# Reading an antibody interface with a Fis-like protein

The target is a putative Fis-like DNA-binding protein from Gammaproteobacteria: MKPAPLRNSVEQVMKDYLTALNGEKPHGMYKLVVGEVEAALLKCVMEHVDHNQSHAADCLGINRGTLRKKLKDHGFI

The starting binder is an antibody Fv: VH: QVQLQQPGTELVKPGASVKLSCKASGYTFTDAFIHWVKQRPGQGLEWIGHINPKKDRTNYNEKFKRMATLTVDKSSSTAYMQLSSLTSEDSAVYYCARLRMRPNRGMDYWGQGTSVTVSS VL: EIQMTQTTSSLSASLGDRVTISCRASQDVDDMLNWYQQKPDGTVKLLIYYADNLQSGVPSRFSGSGSGTDYSLTISNLEQEDIATYFCQQFDSDPWTFGGGTKLEIK

Structure prediction before any mutation:
């Protein structure tokens, strides 16, 4: 993984978003940004393991219960 | 409309092989797994395995691993299962079924099944 | 491998009845359990996914319940078209396995 490209992309998107707010208060940004990154991560890992939830949980380093909730929240299941 | 077309019957001699087809239509073929299920007369269902048509990657029930081979032809949206070294115990109806990758829920469309009869 | 047990192999009921079909897993399957209907002509349909979610296009008189090792399919207000065999199926671990089926007849 090359962390600099991911961090740079997120920083650029956030700079553009905060500028476009034109002084309005941002709301819900943590969930929005982390949610988009999480969706991409889950998509790639689930495809890699042919949707095997036990193998995906191992790859991601999280327990199966946590994974299932994230998959449901993102519409993978 | 999603459909999985299977031939109705196949008659095969003991020791021979058969290649069963499952033609998919009504959806993007590479967006779903194709699963195969065996049902002997008057009995329950046995999962044989599945194939990921996008990656051409298979997963088999170990019970069937030595006699079943799953393949796909993306250009014709057709999945195949080859059964080899057939015995009378292999006489059954064989279903193919679709399982979408997203949302990944259950086998939501099934073919009508192919009745394979192994007899002398 | 996980064994799925449907103790009742055959069930007889009247039109309009409420019936419950049981399914027991040999170990916790974490709600990774589906229900299928097989009509007498061999046609198979998905009814319920993840233990209690109704598949699109399935009548609301079908419902699923349970957790852990014990699951149930309930059919309320039984209709003639409900004559079928009902299978539970776990997808928690390989190999995926089905229950032996419960054949529903209307007397």

The site has two main parts. VH faces the target loop carrying D50 and H51, along with the chain end at F76 and I77, while VL faces the helical residues Q53, R64 and R68 and also reaches I77. Binder residues are marked VH or VL, unmarked ones belong to the target, and numbering is sequential along each chain rather than by an antibody scheme.

All structures and binding outcomes here are computer predictions, not measurements. Each mutant is built on, and compared with, the working design, meaning the best one so far.

## CDR-L2 and the heavy-chain loops around D50 and H51

The modeled complex suggests that VL Y50V loosens binding. In CDR-L2, the tyrosine hydrogen-bonds to Q53 and lies against R68 and I77, whereas valine keeps only the R68 contact. It has no hydroxyl to offer and is probably too short to span this patch, so the tyrosine stays.

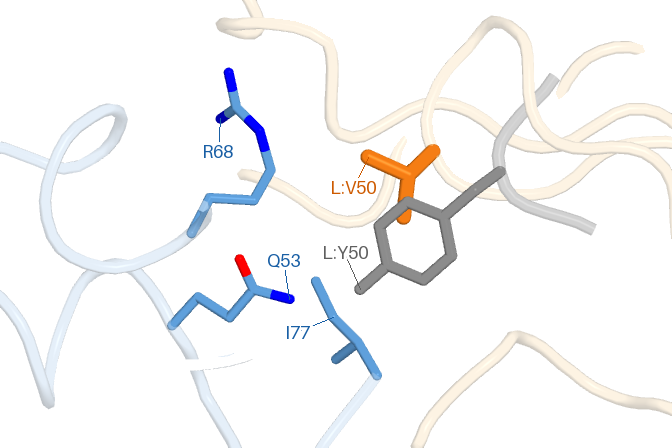
VL Y50V beside Q53, R68 and I77, with the old side chain in gray, the new one in orange and target residues in blue. Here and below, any dashes link polar atoms that lie close in one sampled model; the text follows the consensus of the predictions, so the two can differ.

Predicted binding after VH M101L is much weaker. This CDR-H3 methionine rests against H51 and hydrogen-bonds to it through the binder's backbone. Leucine looks like a conservative replacement, although it trades a flexible chain for a branched one. The mutant has no reliable modeled placement on the target, so its contacts cannot explain the drop.

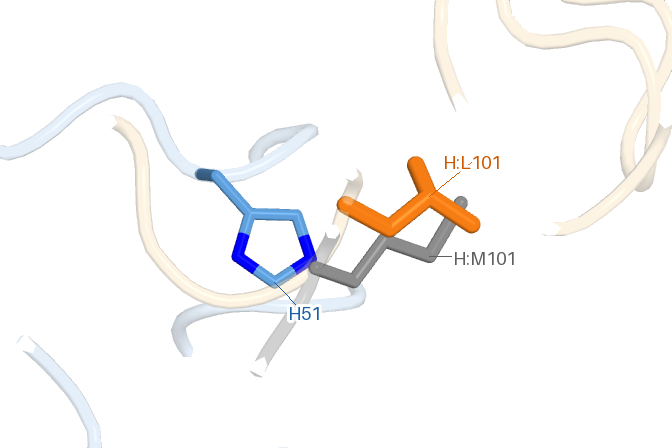
VH M101L beside target H51.

In the VH M101P/N104I mutant, the hold on the target is expected to be far weaker than in the working design. Both original residues touch H51, and VH N104 also makes a main-chain hydrogen bond with the backbone of F76. Again, no dependable bound arrangement emerges. Proline restricts the backbone and isoleucine adds bulk close to it, so either could distort CDR-H3, but their effects cannot be separated.

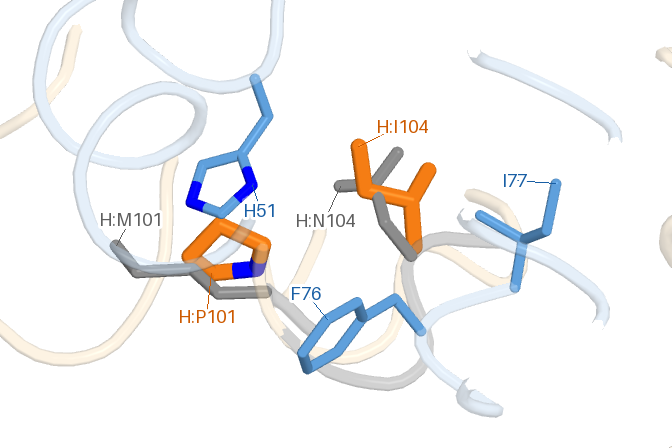
VH M101P/N104I with target H51, F76 and I77.

Computationally, the binder carrying VH N52H/R105E binds much less favorably than the working design. VH N52 in CDR-H2 touches and hydrogen-bonds to D50, while VH R105 in CDR-H3 leans on I77. Histidine changes the hydrogen-bonding geometry, and glutamate reverses a charge near the target's chain end. Either might be costly, but the mutant's position is too uncertain to tell.

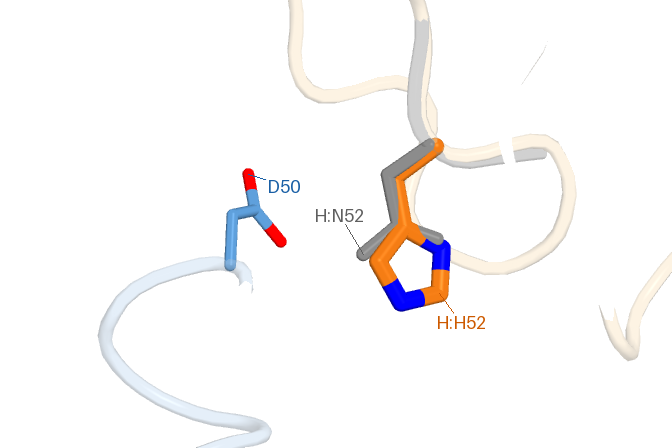
VH N52H near target D50, with the mutant laid onto the earlier design's pose.

For VH M101I, the prediction is worse binding. Isoleucine keeps both the packing and the backbone hydrogen bond at H51, and new contacts even appear between VH R57 and D50 and between VL D31 and R68. The contacts therefore do not explain the loss. Together with the leucine result, it suggests that branched side chains sit poorly here. The starting sequence remains the working design.

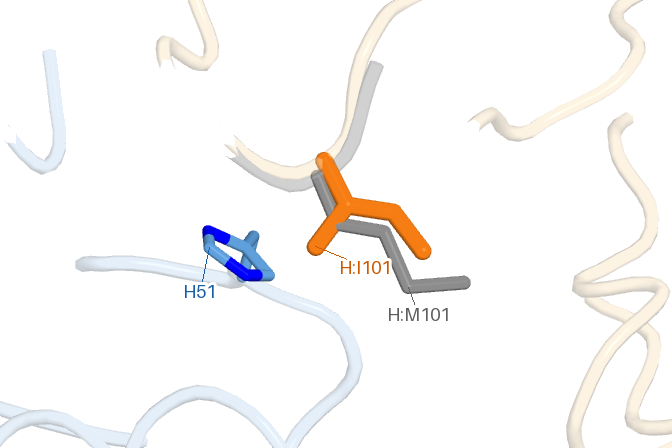
VH M101I beside target H51.

## CDR-H2 and the light-chain side

With VH R57T/VL Y50R, the binder is predicted to outperform the working design. VH R57 forms a salt bridge with D50 and hydrogen-bonds to the backbone of E47 and H48. The shorter threonine simply hydrogen-bonds to D50, while nearby VH K55 takes over the salt bridge and the bond to H48. The acidic D50 thus keeps a positive partner.

At VL 50, arginine gives up the tyrosine's contacts with Q53 and R68. It lies against K72 and I77 and hydrogen-bonds to the I77 backbone, which VH R105 now bonds to as well. There are apparent costs: the new arginine is close to the positive charge of K72, VH N104 leaves H51, VL M32 leaves Q53, and VL D30 loses its backbone bond to R68. Better anchoring of the chain end may outweigh these, though neither mutation can be credited alone. Both are carried forward.

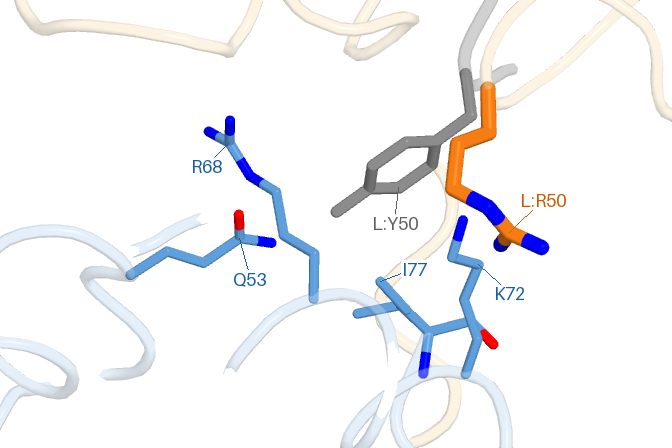
VL Y50R with target Q53, R68, K72 and I77.

The modeled complex suggests that VL D94Y tightens binding. The CDR-L3 aspartate only grazes target N52, whereas tyrosine packs against it. A larger, flat side chain probably turns a marginal contact into useful shared surface on this target loop. The mutation joins the working design.

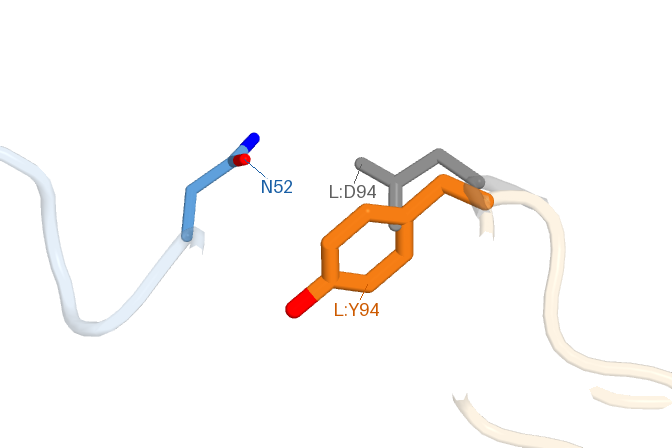
VL D94Y beside target N52.

## CDR-H3 and the target's chain end

Predicted binding after VH M101S is about the same. Serine still touches H51, although the backbone hydrogen bond is gone, so neither that bond nor methionine's length seems essential. A small or flexible residue may fit where a branched one does not, with the caveat that leucine and isoleucine are tested in an earlier design. Methionine stays.

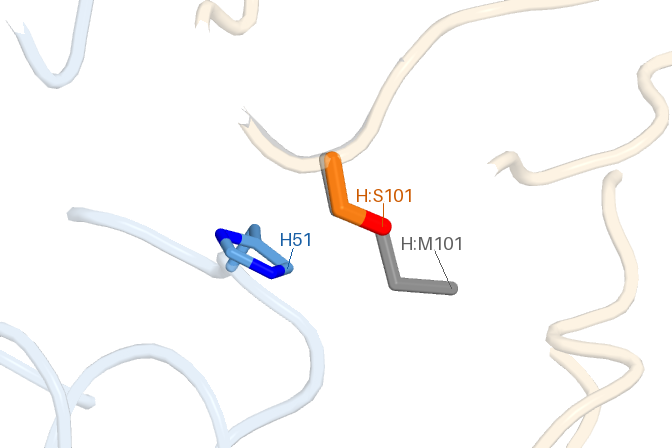
VH M101S beside target H51.

In the VH R102W mutant, the modeled hold on the target is stronger than in the working design. The arginine at this stage rests only on F76. Tryptophan keeps that contact, spreads across K43, M46, E47 and H51, and hydrogen-bonds to E47. VH N104 also regains its contact with H51.

The indole ring plausibly suits this spot because it offers both a broad nonpolar face and an NH donor. It can cover methionine, aromatic rings and the carbon stems of charged residues while still serving a polar partner. This mutation is kept.

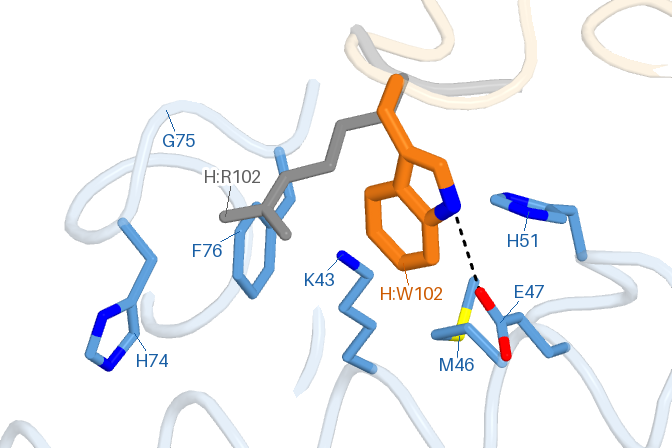
VH R102W among target K43, M46, E47, H51, H74, G75 and F76.

Computationally, the binder carrying VL R50F binds less favorably than the working design. Phenylalanine removes the like-charge pairing with K72 and still touches I77. However, it loses the packing on K72 and the hydrogen bond to the I77 backbone, and VH R105 loses its own bond there. Valine and phenylalanine each fall short of a residue that donates a hydrogen bond, which suggests that this position needs a polar tip as well as reach. Arginine stays.

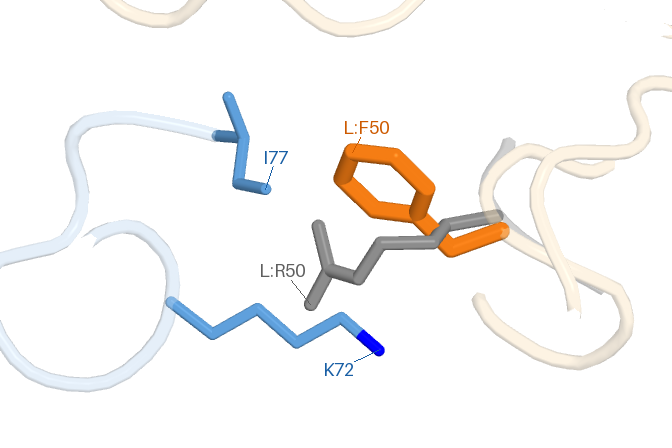
VL R50F with target K72 and I77.

For VH P103F, the prediction is far worse binding. Proline makes only glancing contact with G75, F76 and I77. Phenylalanine settles against G75 and forms a main-chain hydrogen bond with F76, and VH M101 recovers its backbone bond to H51.

The neighbors pay, however: VH W102 loses its bond to E47, and VH N104 loses both its H51 contact and its main-chain bond with F76. The proline probably shapes the loop so that those residues can engage, and it is retained.

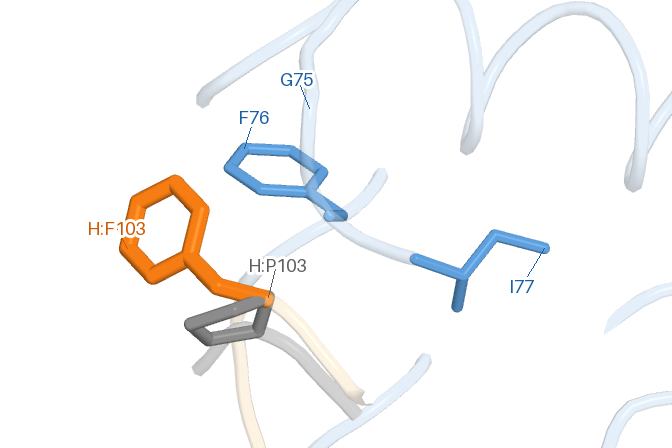
VH P103F with target G75, F76 and I77.

## The light chain around R64 and R68

With VL S93D, the binder is predicted to perform like the working design. The CDR-L3 serine only brushes R64. An aspartate might seem a natural partner for that arginine, but it forms no salt bridge and merely skims S54. Nearby opposite charges apparently offer little unless the side chains meet. The mutation is not adopted.

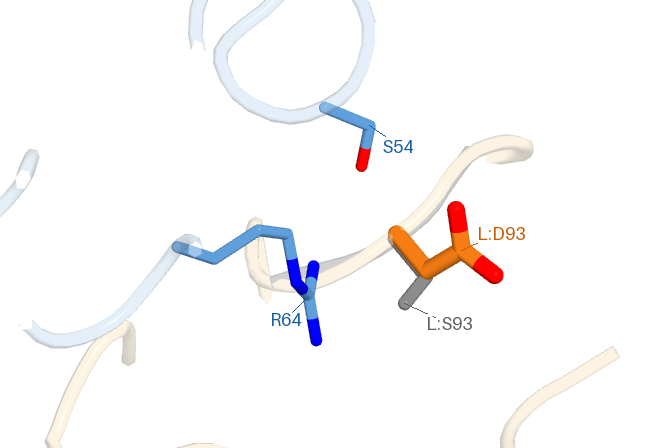
VL S93D with target S54 and R64.

The modeled complex suggests that VL M32F leaves binding essentially unchanged. The CDR-L1 methionine lies against R68, and phenylalanine extends that contact to Q53 and I77. Meanwhile VL Y94 comes away from target N52, so the gain and loss may cancel. The working design keeps methionine.

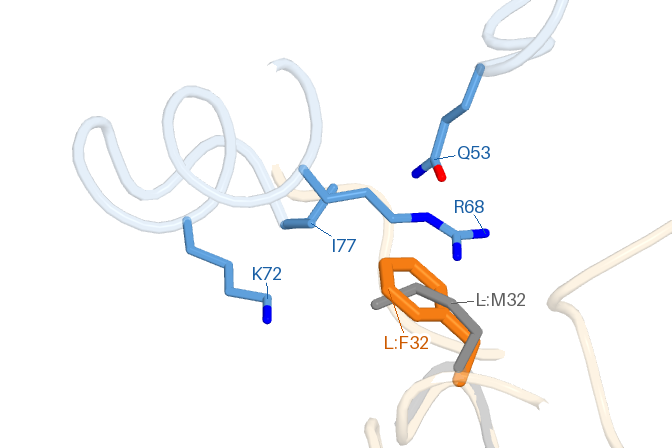
VL M32F with target Q53, R68, K72 and I77.

Predicted binding after VL F91V is about the same. Both side chains at this CDR-L3 position hardly reach R68, which fits a minor role in binding. The close approach of VL R50 to the like-charged K72 disappears, without any evident benefit. Phenylalanine is retained.

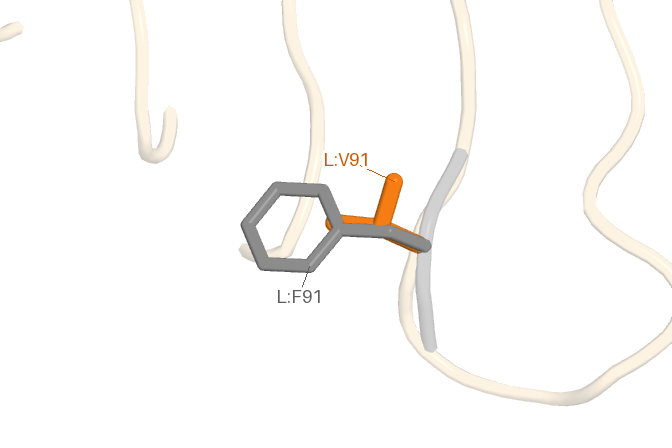
VL F91V, with no target residue close enough to be drawn.

## CDR-H3 against the K43–E47 helix

In the VH W102G mutant, the computed hold on the target is far weaker than in the working design. Glycine makes no lasting target contact, giving up the packing on K43, M46, E47, H51 and F76 and the hydrogen bond to E47. VH N104 also slips off H51. Losing the ring is the likeliest cause, perhaps compounded by a floppier loop, so tryptophan stays.

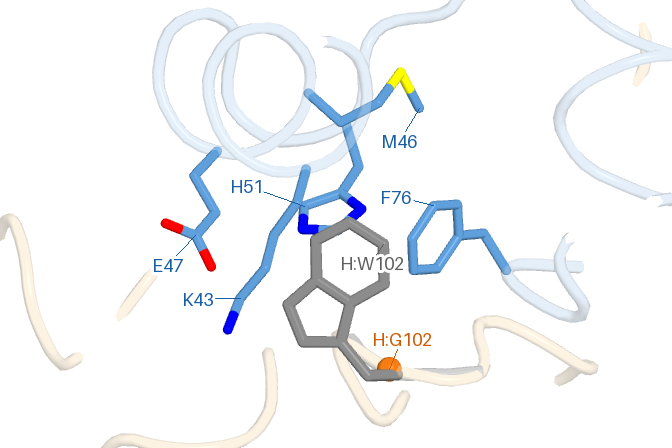
VH W102G with target K43, M46, E47, H51 and F76.

## The whole interface

The best design overall carries VH R57T/R102W and VL Y50R/D94Y. It is predicted to bind far better than the start, with a confidently modeled interface.

Its sequence is: VH: QVQLQQPGTELVKPGASVKLSCKASGYTFTDAFIHWVKQRPGQGLEWIGHINPKKDTTNYNEKFKRMATLTVDKSSSTAYMQLSSLTSEDSAVYYCARLRMWPNRGMDYWGQGTSVTVSS VL: EIQMTQTTSSLSASLGDRVTISCRASQDVDDMLNWYQQKPDGTVKLLIYRADNLQSGVPSRFSGSGSGTDYSLTISNLEQEDIATYFCQQFDSYPWTFGGGTKLEIK

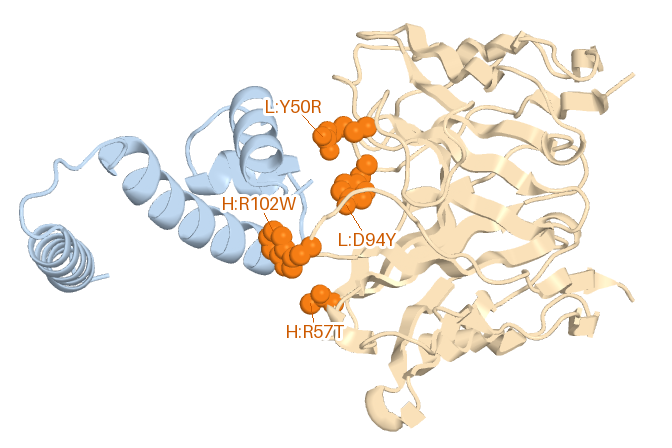
The final complex, with the target in pale blue, the binder in pale orange and side chains that differ from the start as orange spheres.

The predictions favor a large aromatic residue with a hydrogen-bond donor at VH 102, where tryptophan spans the target helix, H51 and F76. Beside it they favor proline at VH 103, probably to keep the tryptophan and VH N104 in place. At VL 50 they favor a long donor such as arginine, which joins VH R105 in holding I77, and at VL 94 a tyrosine that reaches target N52.

Polar partners surround these positions in the favored model. VH N52, VH K55 and VH T57 engage D50, while VH F33 covers D50 and H51. The acidic VL D30 pairs with R68, and VL D92 with both R64 and R68. None of these is tested alone, so their individual importance is uncertain.

The predictions argue against leucine or isoleucine at VH 101, stripping the side chain from VH 102, a bulky ring at VH 103, and purely nonpolar residues at VL 50. They are indifferent to the mutations tried at VL 32, VL 91 and VL 93, and they give no reason to chase a new contact without checking what the neighboring residues lose.